Researcher: The target is a Thoeris anti-defense 2-like domain-containing protein from an Altiarchaeales archaeon: MRIQEAIPTCKRERLYARPTSWKGQGRAVDLGQSLTSRVKEVTIINERGAAVGTDWSPTPEEILEDWELVEAQLLWKEQEG

The starting antibody Fv, with its heavy (HC) and light (LC) chains each numbered sequentially, is: VH: EVQLVESGGGLVQPGGSLRLSCAASGFIFLLSSLHWVRQAPGKGLEWVGWIDILDGETDYADSVKGRFTISADTSKNTAYLQMNSLRAEDTAVYYCARLLPGKAYWGQGTLVTVSS VL: DIQMTQSPSSLSASVGDRVTITCRASQDIFSSVAWYQQKPGKAPKLLIYSASKLQSGVPSRFSGSGSGTDFTLTISSLQPEDFATYYCQQTLLTPLTFGQGTKVEIK

The predicted pose of the binder on its target:
Amino acid sequence: MRIQEAIPTCKRERLYARPTSWKGQGRAVDLGQSLTSRVKEVTIINERGAAVGTDWSPTPEEILEDWELVEAQLLWKEQEG
Amino acid sequence: EVQLVESGGGLVQPGGSLRLSCAASGFIFLLSSLHWVRQAPGKGLEWVGWIDILDGETDYADSVKGRFTISADTSKNTAYLQMNSLRAEDTAVYYCARLLPGKAYWGQGTLVTVSS
Amino acid sequence: DIQMTQSPSSLSASVGDRVTITCRASQDIFSSVAWYQQKPGKAPKLLIYSASKLQSGVPSRFSGSGSGTDFTLTISSLQPEDFATYYCQQTLLTPLTFGQGTKVEIK
């Protein structure tokens, strides 16, 4: 999906988003919280979905990729392996 | 496995009230959202409303605003649809659903009949 | 609110026919459309999400296309188990409105 259509779905469904090139890396962006804070790249730190974030510095290439939405549980599983 | 089980449907008089429950399992309830969707007999699907469980944010279809309230009890992994001022046109099967891109989970539905 | 206008409301077809169902959104929704199949007495079953992505376990005779406001569900060769009612849903913004439905019946 396009990044701009991902934002409302991430907020509504509490999903993270990533460029498809990040698949399998346990990395994602918290697009749903972007209005009142800087957009964060997140790492999931336990099986209950706890997250820590750092400021995300996007590249033009990342913004223009196809984006996918992911749950915290999937990101956690990718980091374990 | 994700499971959603609706309950609380039944026969109710116009102007009456009814509370539906959606018991959820197989996902992190606190960090989720849930939708209610209804279908009148022989009619199409109608989105009713939604809740973000963590922050309690809700939205509703215009047809039910002010009459229906969605809530959740995280200690019971259960969402609720409180229906007040019921009308004949509210007669439907009510589903709760988890609607993620590529991951749609629906309960079996519970029938609400609003009739004199 | 985003309106979804689905057509036709019903159609009659034979096994092996190519069936096409359309939805039009009242505003640009990018690719934010899901297509559902529903049989009597059952909950809806997701077929297509994000306008064109096939749900796991759904036969490849089902396909979706479109972006922006105009969307299409196609069944390339209708099978006996495909006689059902089909709904589009916009998945961008609440209220997550459905089309009116298309009943596909045996000719």
């Amino acid at each position: 999906m396009r990044i701009q259509e991902a934002i409302p779905t991430c907020k509504r469904e509490r999903l993270y988003a990533r460029p498809t090139s990040w698949k399998g890396q346990g990395r994602a962006v918290d697009l749903g919280q972007s209005l009142t804070s800087r957009v964060k790249e997140v790492t999931i730190i336990n099986e209950r979905g706890a997250a820590v974030g750092t400021d995300w510095s996007p590249t033009p290439e990342e913004i223009l990729e196809d984006w996918e939405l992911v749950e915290a549980q999937l990101l956690w599983k990718e980091q374990e392996g | 496995e994700v499971q959603l089980v609706e309950s609380g449907g039944g026969l109710v008089q116009p102007g009456g009230s009814l509370r539906l429950s959606c018991a959820a399992s197989g996902f992190i309830f606190l960090l989720s959202s849930l939708h209610w969707v209804r279908q009148a007999p022989g009619k199409g699907l109608e989105w009713v409303g939604w809740i973000d469980i963590l922050d309690g944010e809700t939205d509703y279809a215009d047809s039910v605003k002010g009459r229906f309230t969605i809530s959740a009890d995280t200690s019971k992994n259960t969402a609720y649809l409180q229906m007040n001022s019921l009308r004949a046109e509210d007669t439907a099967v009510y589903y709760c659903a988890r609607l993620l891109p590529g991951k749609a989970y629906w309960g079996q539905g519970t029938l609400v009949t609003v009739s004199s | 609110d985003i309106q979804m206008t689905q057509s036709p409301s019903s159609l009659s077809a034979s096994v092996g026919d190519r069936v096409t169902i359309t939805c039009r959104a009242s505003q640009d929704i990018f690719s934010s459309v899901a297509w559902y199949q529903q049989k009597p007495g059952k909950a809806p079953k997701l077929l297509i999400y994000s306008a064109s992505k096939l749900q796991s376990g759904v036969p490849s005779r089902f396909s979706g296309s479109g972006s922006g406001t105009d969307f299409t569900l196609t069944i390339s060769s209708l099978q006996p188990e495909d006689f059902a009612t089909y709904y589009c849903q916009q998945t961008l913004l609440t209220p997550l409105t459905f089309g009116q439905g298309t009943k596909v019946e045996i000719k």

Modeller: All structures and effects here come from computation, not experiment.

Researcher: Would arginine in place of HC Leu30, with glycine in place of HC Ala104, be expected to raise or lower binding?

Modeller: Raise it, most likely, so this mutant becomes the template. The leucine has no steady contact, whereas the long, polar arginine hydrogen-bonds to the backbone of target Arg48. That may outweigh LC Leu92 and Leu93 losing contact with target Pro8. HC 104 has no steady contact either way, but its contribution can't be separated.

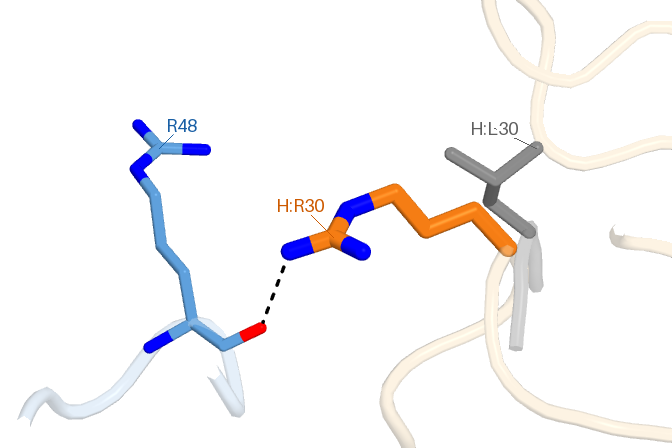
Arginine in place of HC Leu30 beside target Arg48, with the old side chain gray, the new one orange and the target blue. In every panel, a dashed line is a polar contact in that particular model; the text goes by what most predictions agree on, which may be fewer bonds.

Researcher: Which way does binding move with leucine in place of HC Ser33 and isoleucine in place of HC Leu54?

Modeller: Sharply downward in the prediction, with no reliable pose. HC Ser33 hydrogen-bonds to target Glu13 and the Arg12 backbone, while HC Leu54 rests against target Arg14. Leucine may be too bulky for the serine's space.

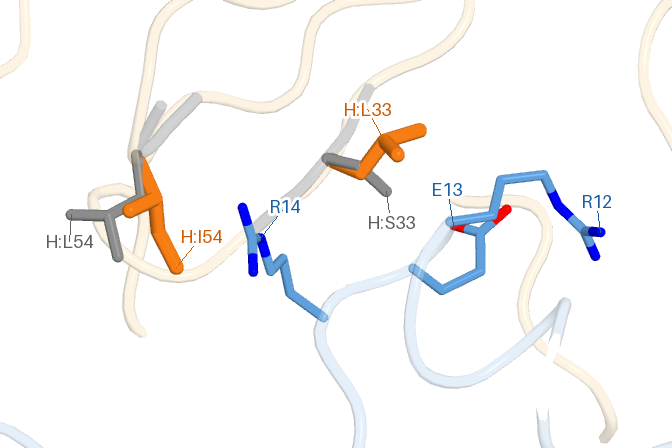
Leucine at HC 33 and isoleucine at HC 54, with target Arg12, Glu13 and Arg14.

Researcher: Where does a mutant land with phenylalanine in place of HC Leu99, leucine in place of LC Phe30 and arginine in place of LC Gln55?

Modeller: Above the template, as modelled, and it takes over. The contacts don't explain why. LC 30 still lies against target Gln4 and Glu5, HC 99 still grazes target Glu13, and LC 55 stays out of contact. HC Lys103 even loses its salt bridge to target Glu71.

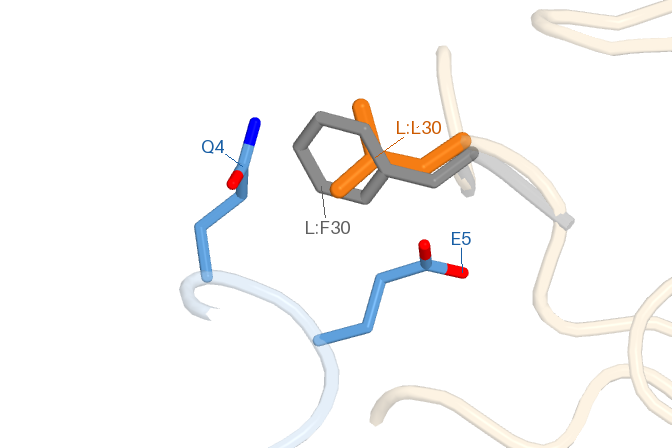
Leucine in place of LC Phe30, with target Gln4 and Glu5.

Researcher: Does the antibody attach better with asparagine in place of HC Arg98 and phenylalanine in place of LC Leu96?

Modeller: No, it is predicted to attach far less well, and its placement is uncertain. Neutral asparagine cannot replace the arginine's salt bridge to target Glu71, and a ring may crowd the spot where LC Leu96 meets target Arg12.

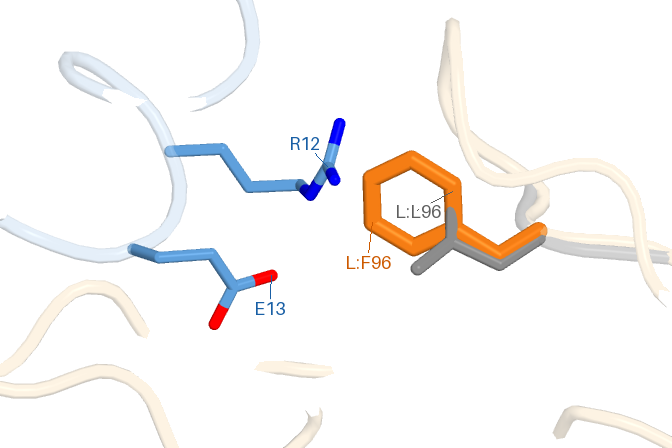
Phenylalanine at LC 96, laid onto the template's pose, with target Arg12 and Glu13.

Researcher: Does the target get a stronger partner with arginine in place of HC His35, asparagine in place of HC Asp55 and isoleucine in place of HC Pro101?

Modeller: No, a much weaker one is predicted. The arginine turns the histidine's hydrogen bond to target Glu13 into a salt bridge, but brings positive charge close to target Arg12. HC 55 loses its salt bridge to target Arg14. The isoleucine keeps the proline's contacts with target Met1 and Leu69, so the charge changes look likelier causes.

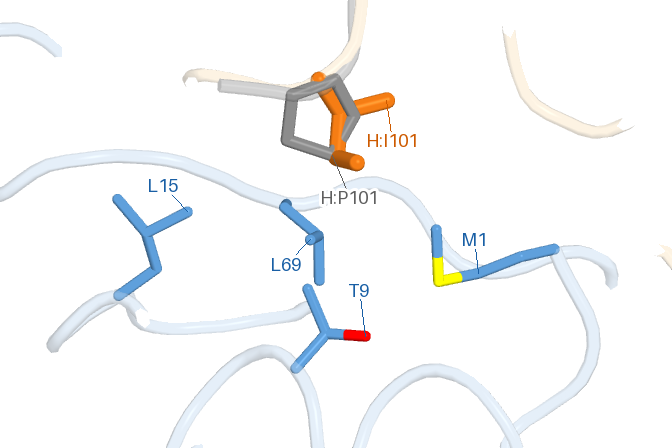
Isoleucine in place of HC Pro101, with target Met1, Thr9, Leu15 and Leu69.

Researcher: Should glycine in place of HC Arg30, with glutamate in place of LC Leu96, raise or lower binding?

Modeller: Lower it greatly, most likely. Glycine gives up the hydrogen bond to the target Arg48 backbone. The glutamate forms a salt bridge with target Arg12 but sits near target Glu13, whose repulsion may cancel the benefit.

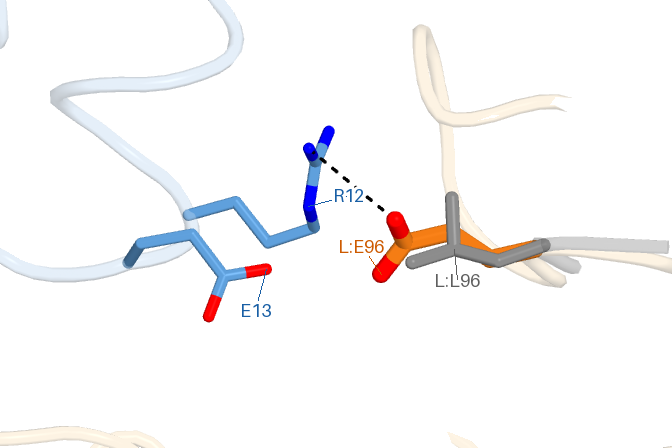
Glutamate in place of LC Leu96, with target Arg12 and Glu13.

Researcher: Which direction does binding take with arginine in place of HC Ser33, glutamate in place of HC Pro101 and asparagine in place of LC Leu30?

Modeller: The prediction falls steeply. The arginine reaches the backbone of target Lys11 and Arg12, but approaches the like-charged Arg14. The glutamate loses target Met1, and the asparagine leaves target Gln4 and Glu5. Both of those sites may prefer nonpolar side chains.

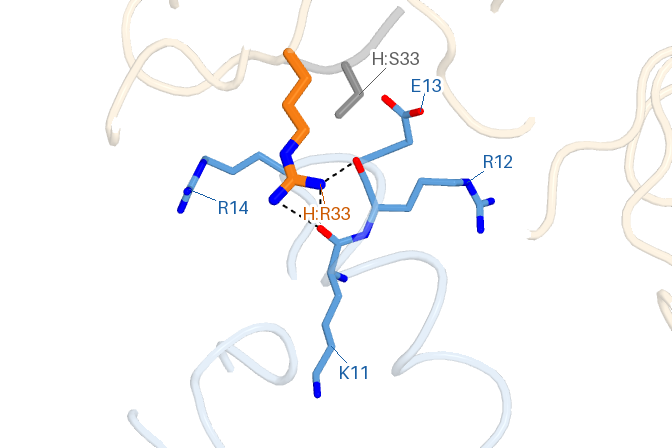
Arginine in place of HC Ser33, with target Lys11 through Arg14.

Researcher: Where do asparagine in place of HC Ile28 and tryptophan in place of HC Ser33 put the design?

Modeller: Far below the template, with no dependable pose predicted. The isoleucine had rested on target Arg48. Tryptophan is probably too large for the serine's place against target Arg12 and Glu13, in keeping with the leucine and arginine mutants there.

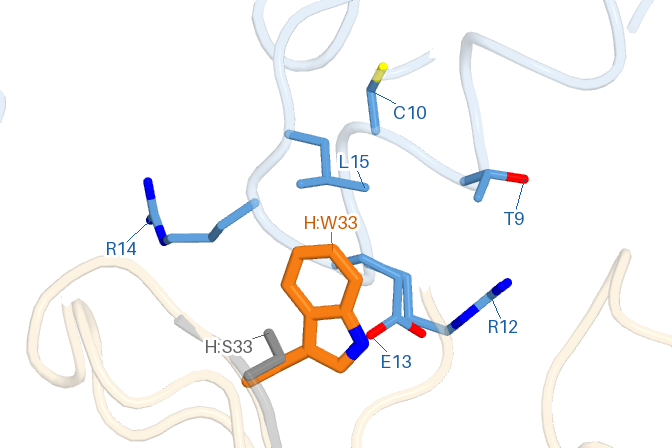
Tryptophan at HC 33, laid onto the template's pose, with target residues including Arg12, Glu13 and Arg14.

Researcher: Is attachment better with isoleucine in place of both HC Leu54 and LC Leu30, plus tyrosine in place of LC Ser32?

Modeller: No, it is predicted to be much poorer. HC 54 keeps its contact with target Arg14, but LC 30 loses target Gln4 and only brushes Glu5. The tyrosine bonds to the Glu5 backbone, yet the serine's hydrogen bond to that side chain goes, as does the backbone bond from LC Ser31. A small hydroxyl residue seems to suit Glu5 better.

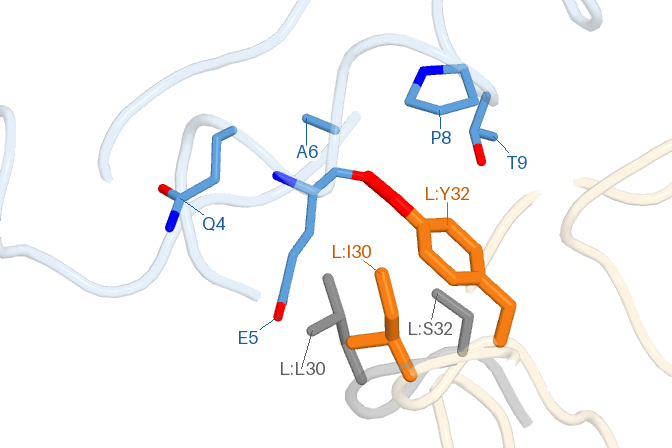
Tyrosine at LC 32 and isoleucine at LC 30, with target residues including Gln4, Glu5 and Pro8.

Researcher: Do leucine in place of HC Arg30 and tyrosine in place of LC Leu30 make a stronger partner?

Modeller: No, a far weaker one, as computed. The tyrosine still covers target Gln4 and Glu5, but the leucine cannot hydrogen-bond to the target Arg48 backbone. That loss is a plausible cause, though HC Pro101 also slips off target Met1.

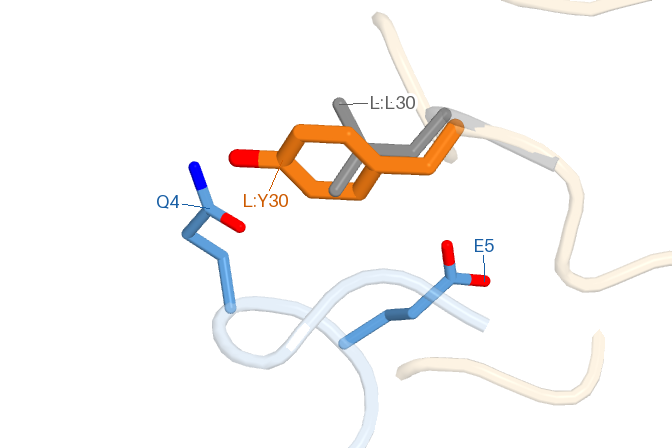
Tyrosine in place of LC Leu30, with target Gln4 and Glu5.

Researcher: Would glutamate in place of HC Asp55, phenylalanine in place of LC Leu93 and tyrosine in place of LC Leu96 raise or lower binding?

Modeller: Lower it considerably, the prediction says. The phenylalanine gains contact with target Pro8, and the tyrosine trades contact with target Arg12 for a hydrogen bond to Glu13. The glutamate loses the salt bridge to target Arg14 despite keeping the charge, so length appears to matter too.

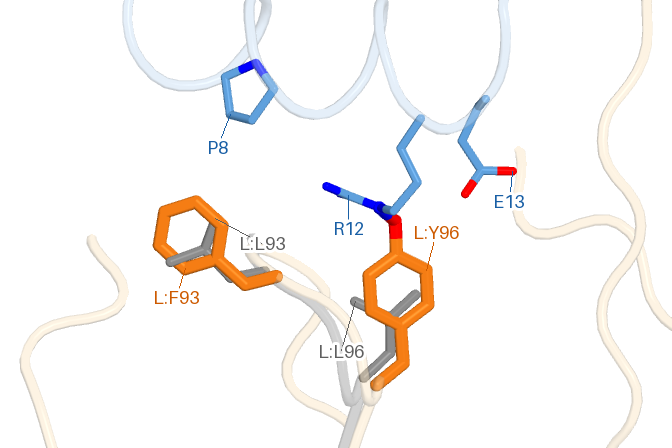
Tyrosine at LC 96 and phenylalanine at LC 93, with target Pro8, Arg12 and Glu13.

Researcher: How does binding move with glutamate in place of HC Asp52 and methionine in place of HC Arg98?

Modeller: Far downward, as modelled. The glutamate preserves the salt bridge to target Arg14, but methionine has no charge to offer target Glu71, and nearby HC Leu100 loses target Leu15. Together with the asparagine mutant, this suggests that HC Arg98 matters.

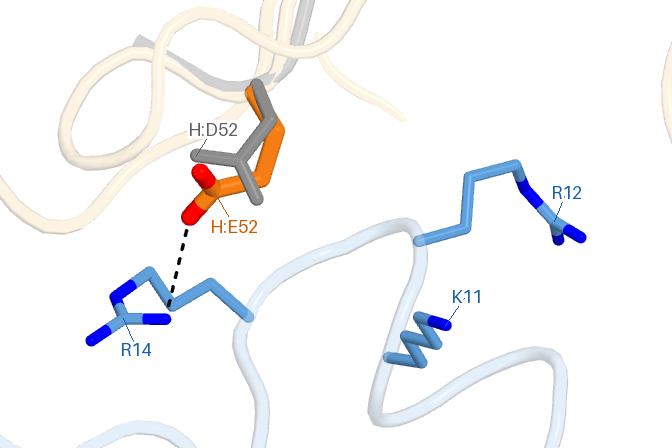
Glutamate in place of HC Asp52, with target Lys11, Arg12 and Arg14.

Researcher: Where does the design land with glycine in place of HC Asp52 and arginine in place of LC Leu96?

Modeller: Below the template in the prediction. Glycine gives up the salt bridge to target Arg14, though HC Trp50 now lies against that residue. The arginine pairs with target Glu13, but the leucine's contact with target Arg12 disappears, along with the backbone bond from LC Thr91. Loosening the hold on Arg12 may be the cost.

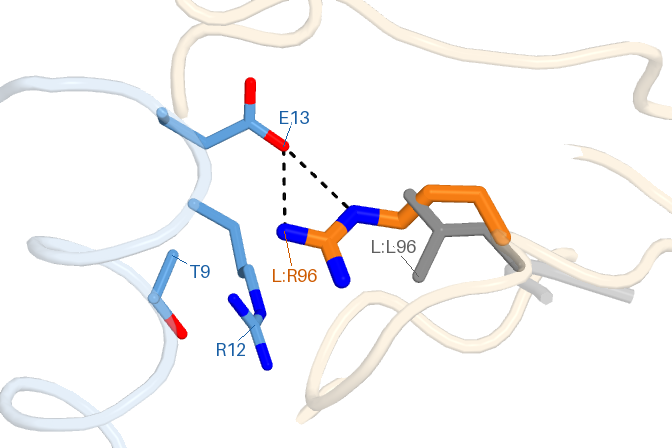
Arginine in place of LC Leu96, with target Thr9, Arg12 and Glu13.

Researcher: Does it attach better with phenylalanine in place of HC Leu31, lysine in place of HC Ser32 and isoleucine in place of LC Leu92?

Modeller: No, less well, by the prediction. The lysine adds a salt bridge to target Glu71, and the isoleucine keeps the leucine's contacts with target Glu5 and Arg12. However, HC 31 leaves target Gly49 and HC Pro101 leaves target Met1, which may outweigh the new charge pair.

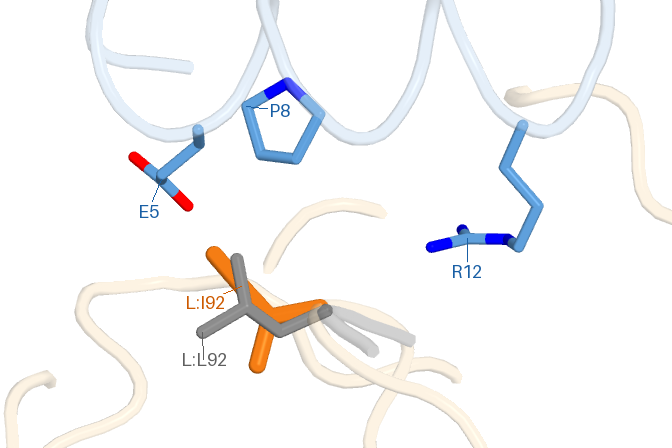
Isoleucine in place of LC Leu92, with target Glu5, Pro8 and Arg12.

Researcher: Is the partner stronger with alanine in place of HC Ser33 and glycine in place of HC Asp52?

Modeller: Yes, it is predicted to be stronger, and it becomes the template. Alanine drops the hydrogen bond to the target Arg12 backbone but stays against Glu13. Target Arg14 loses the aspartate and HC Leu54, gaining instead HC Trp50 and a salt bridge with HC Glu57. The smaller residues may let it settle differently. The same glycine appears in the previous HC 52 mutant, so its partner swap evidently matters.

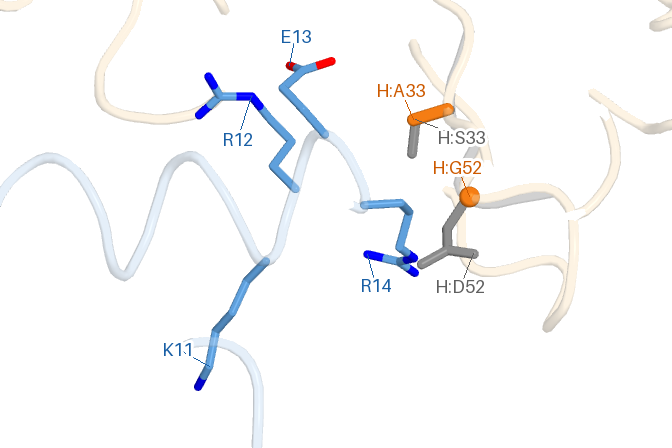
Alanine at HC 33 and glycine at HC 52, with target Lys11 through Arg14.

Researcher: Should leucine in place of HC Arg30, with serine in place of LC Leu30, raise or lower binding?

Modeller: Lower it a great deal, most likely. Leucine removes a like-charge approach to target Arg48, but also the hydrogen bond to its backbone, which seems to count for more. The short serine reaches target Glu5 but misses Gln4.

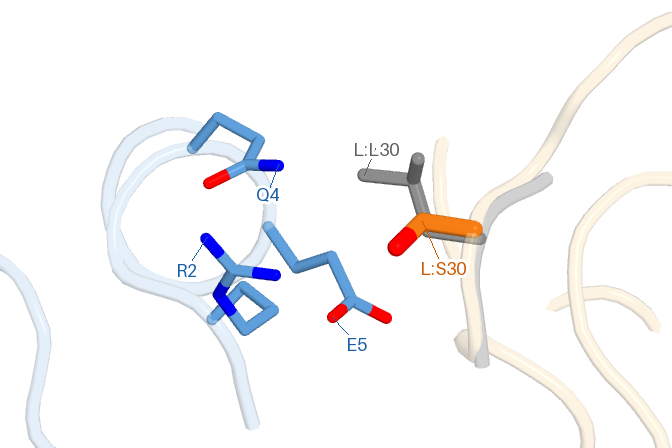
Serine in place of LC Leu30, with target Arg2, Gln4 and Glu5.

Researcher: Which way does binding go with alanine in place of HC Gly26, tyrosine in place of HC Phe99 and proline in place of HC Leu100?

Modeller: Steeply down, as computed. HC 26 loses a faint contact with target Gln73, while the tyrosine meets target Glu13 more fully. Proline only skims target Leu15, where the leucine had nestled, and may reshape the loop, since HC Pro101 shifts from target Met1 toward Leu15.

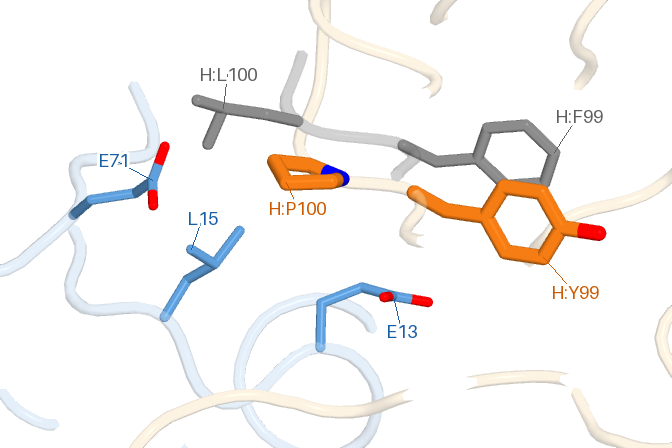
Proline at HC 100 and tyrosine at HC 99, with target Glu13, Leu15 and Glu71.

Researcher: Where does a mutant land with tyrosine in place of HC Ser32, tryptophan in place of LC Leu93 and arginine in place of LC Leu96?

Modeller: Far below the template, and no trustworthy pose is predicted. Large rings replace residues that only graze target Arg14 and Arg12, respectively, and a positive charge replaces the leucine beside Arg12. Crowding and repulsion are both possible.

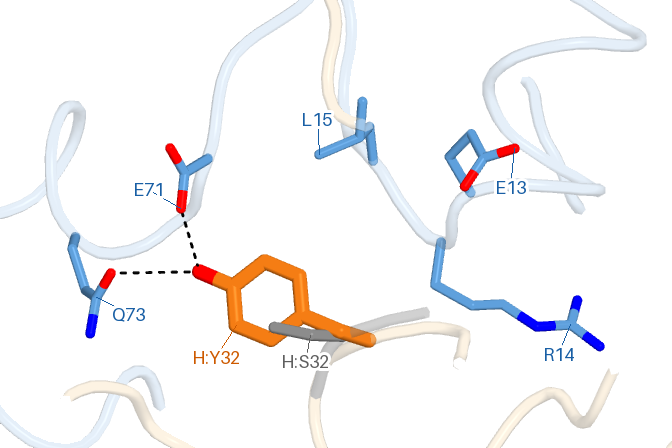
Tyrosine in place of HC Ser32, with target residues including Glu13, Arg14 and Glu71.

Researcher: Which design is best overall?

Modeller: The template carrying HC Arg30, Ala33, Gly52, Phe99 and Gly104, with LC Leu30 and Arg55. It is predicted to bind far better than the start, with a confidently modelled interface: VH: EVQLVESGGGLVQPGGSLRLSCAASGFIFRLSALHWVRQAPGKGLEWVGWIGILDGETDYADSVKGRFTISADTSKNTAYLQMNSLRAEDTAVYYCARFLPGKGYWGQGTLVTVSS VL: DIQMTQSPSSLSASVGDRVTITCRASQDILSSVAWYQQKPGKAPKLLIYSASKLRSGVPSRFSGSGSGTDFTLTISSLQPEDFATYYCQQTLLTPLTFGQGTKVEIK

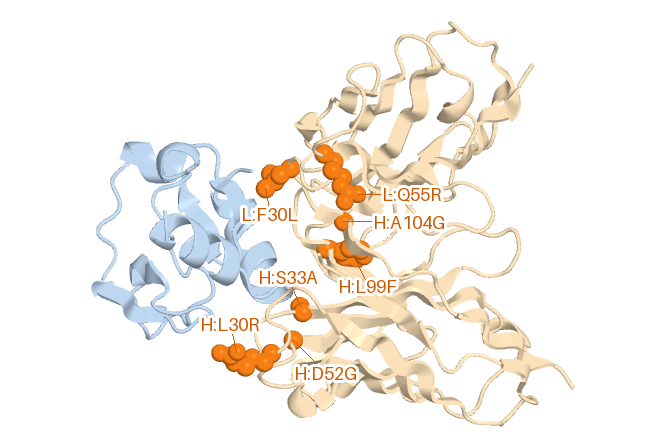
The final complex, with the target pale blue, the antibody pale orange and side chains that differ from the start as orange spheres.

Researcher: What does this target want from a binder?

Modeller: The swaps come in groups, so single-position preferences are inferences. The predictions favor a close fit around target Arg12, Glu13 and Arg14: a small residue at HC 33, histidine at HC 35, leucine at LC 96, and backbone hydrogen bonds from LC 91 and 92. Target Arg14 suits the ring of HC Trp50 and the acids HC Asp55 and Glu57, with room left by HC Gly52.

Around that center, they favor arginine at HC 98 for target Glu71 and at HC 30 for the target Arg48 backbone. Nonpolar HC Leu100 and Pro101 cover target Leu15, Met1 and Leu69, while LC Leu30 and Ser32 hold target Gln4 and Glu5.

They disfavor bulk at HC 33, rings or charges at LC 96, and removing either of those HC arginines. Where opposite target charges lie side by side, a new salt bridge can bring repulsion with it or displace a useful contact.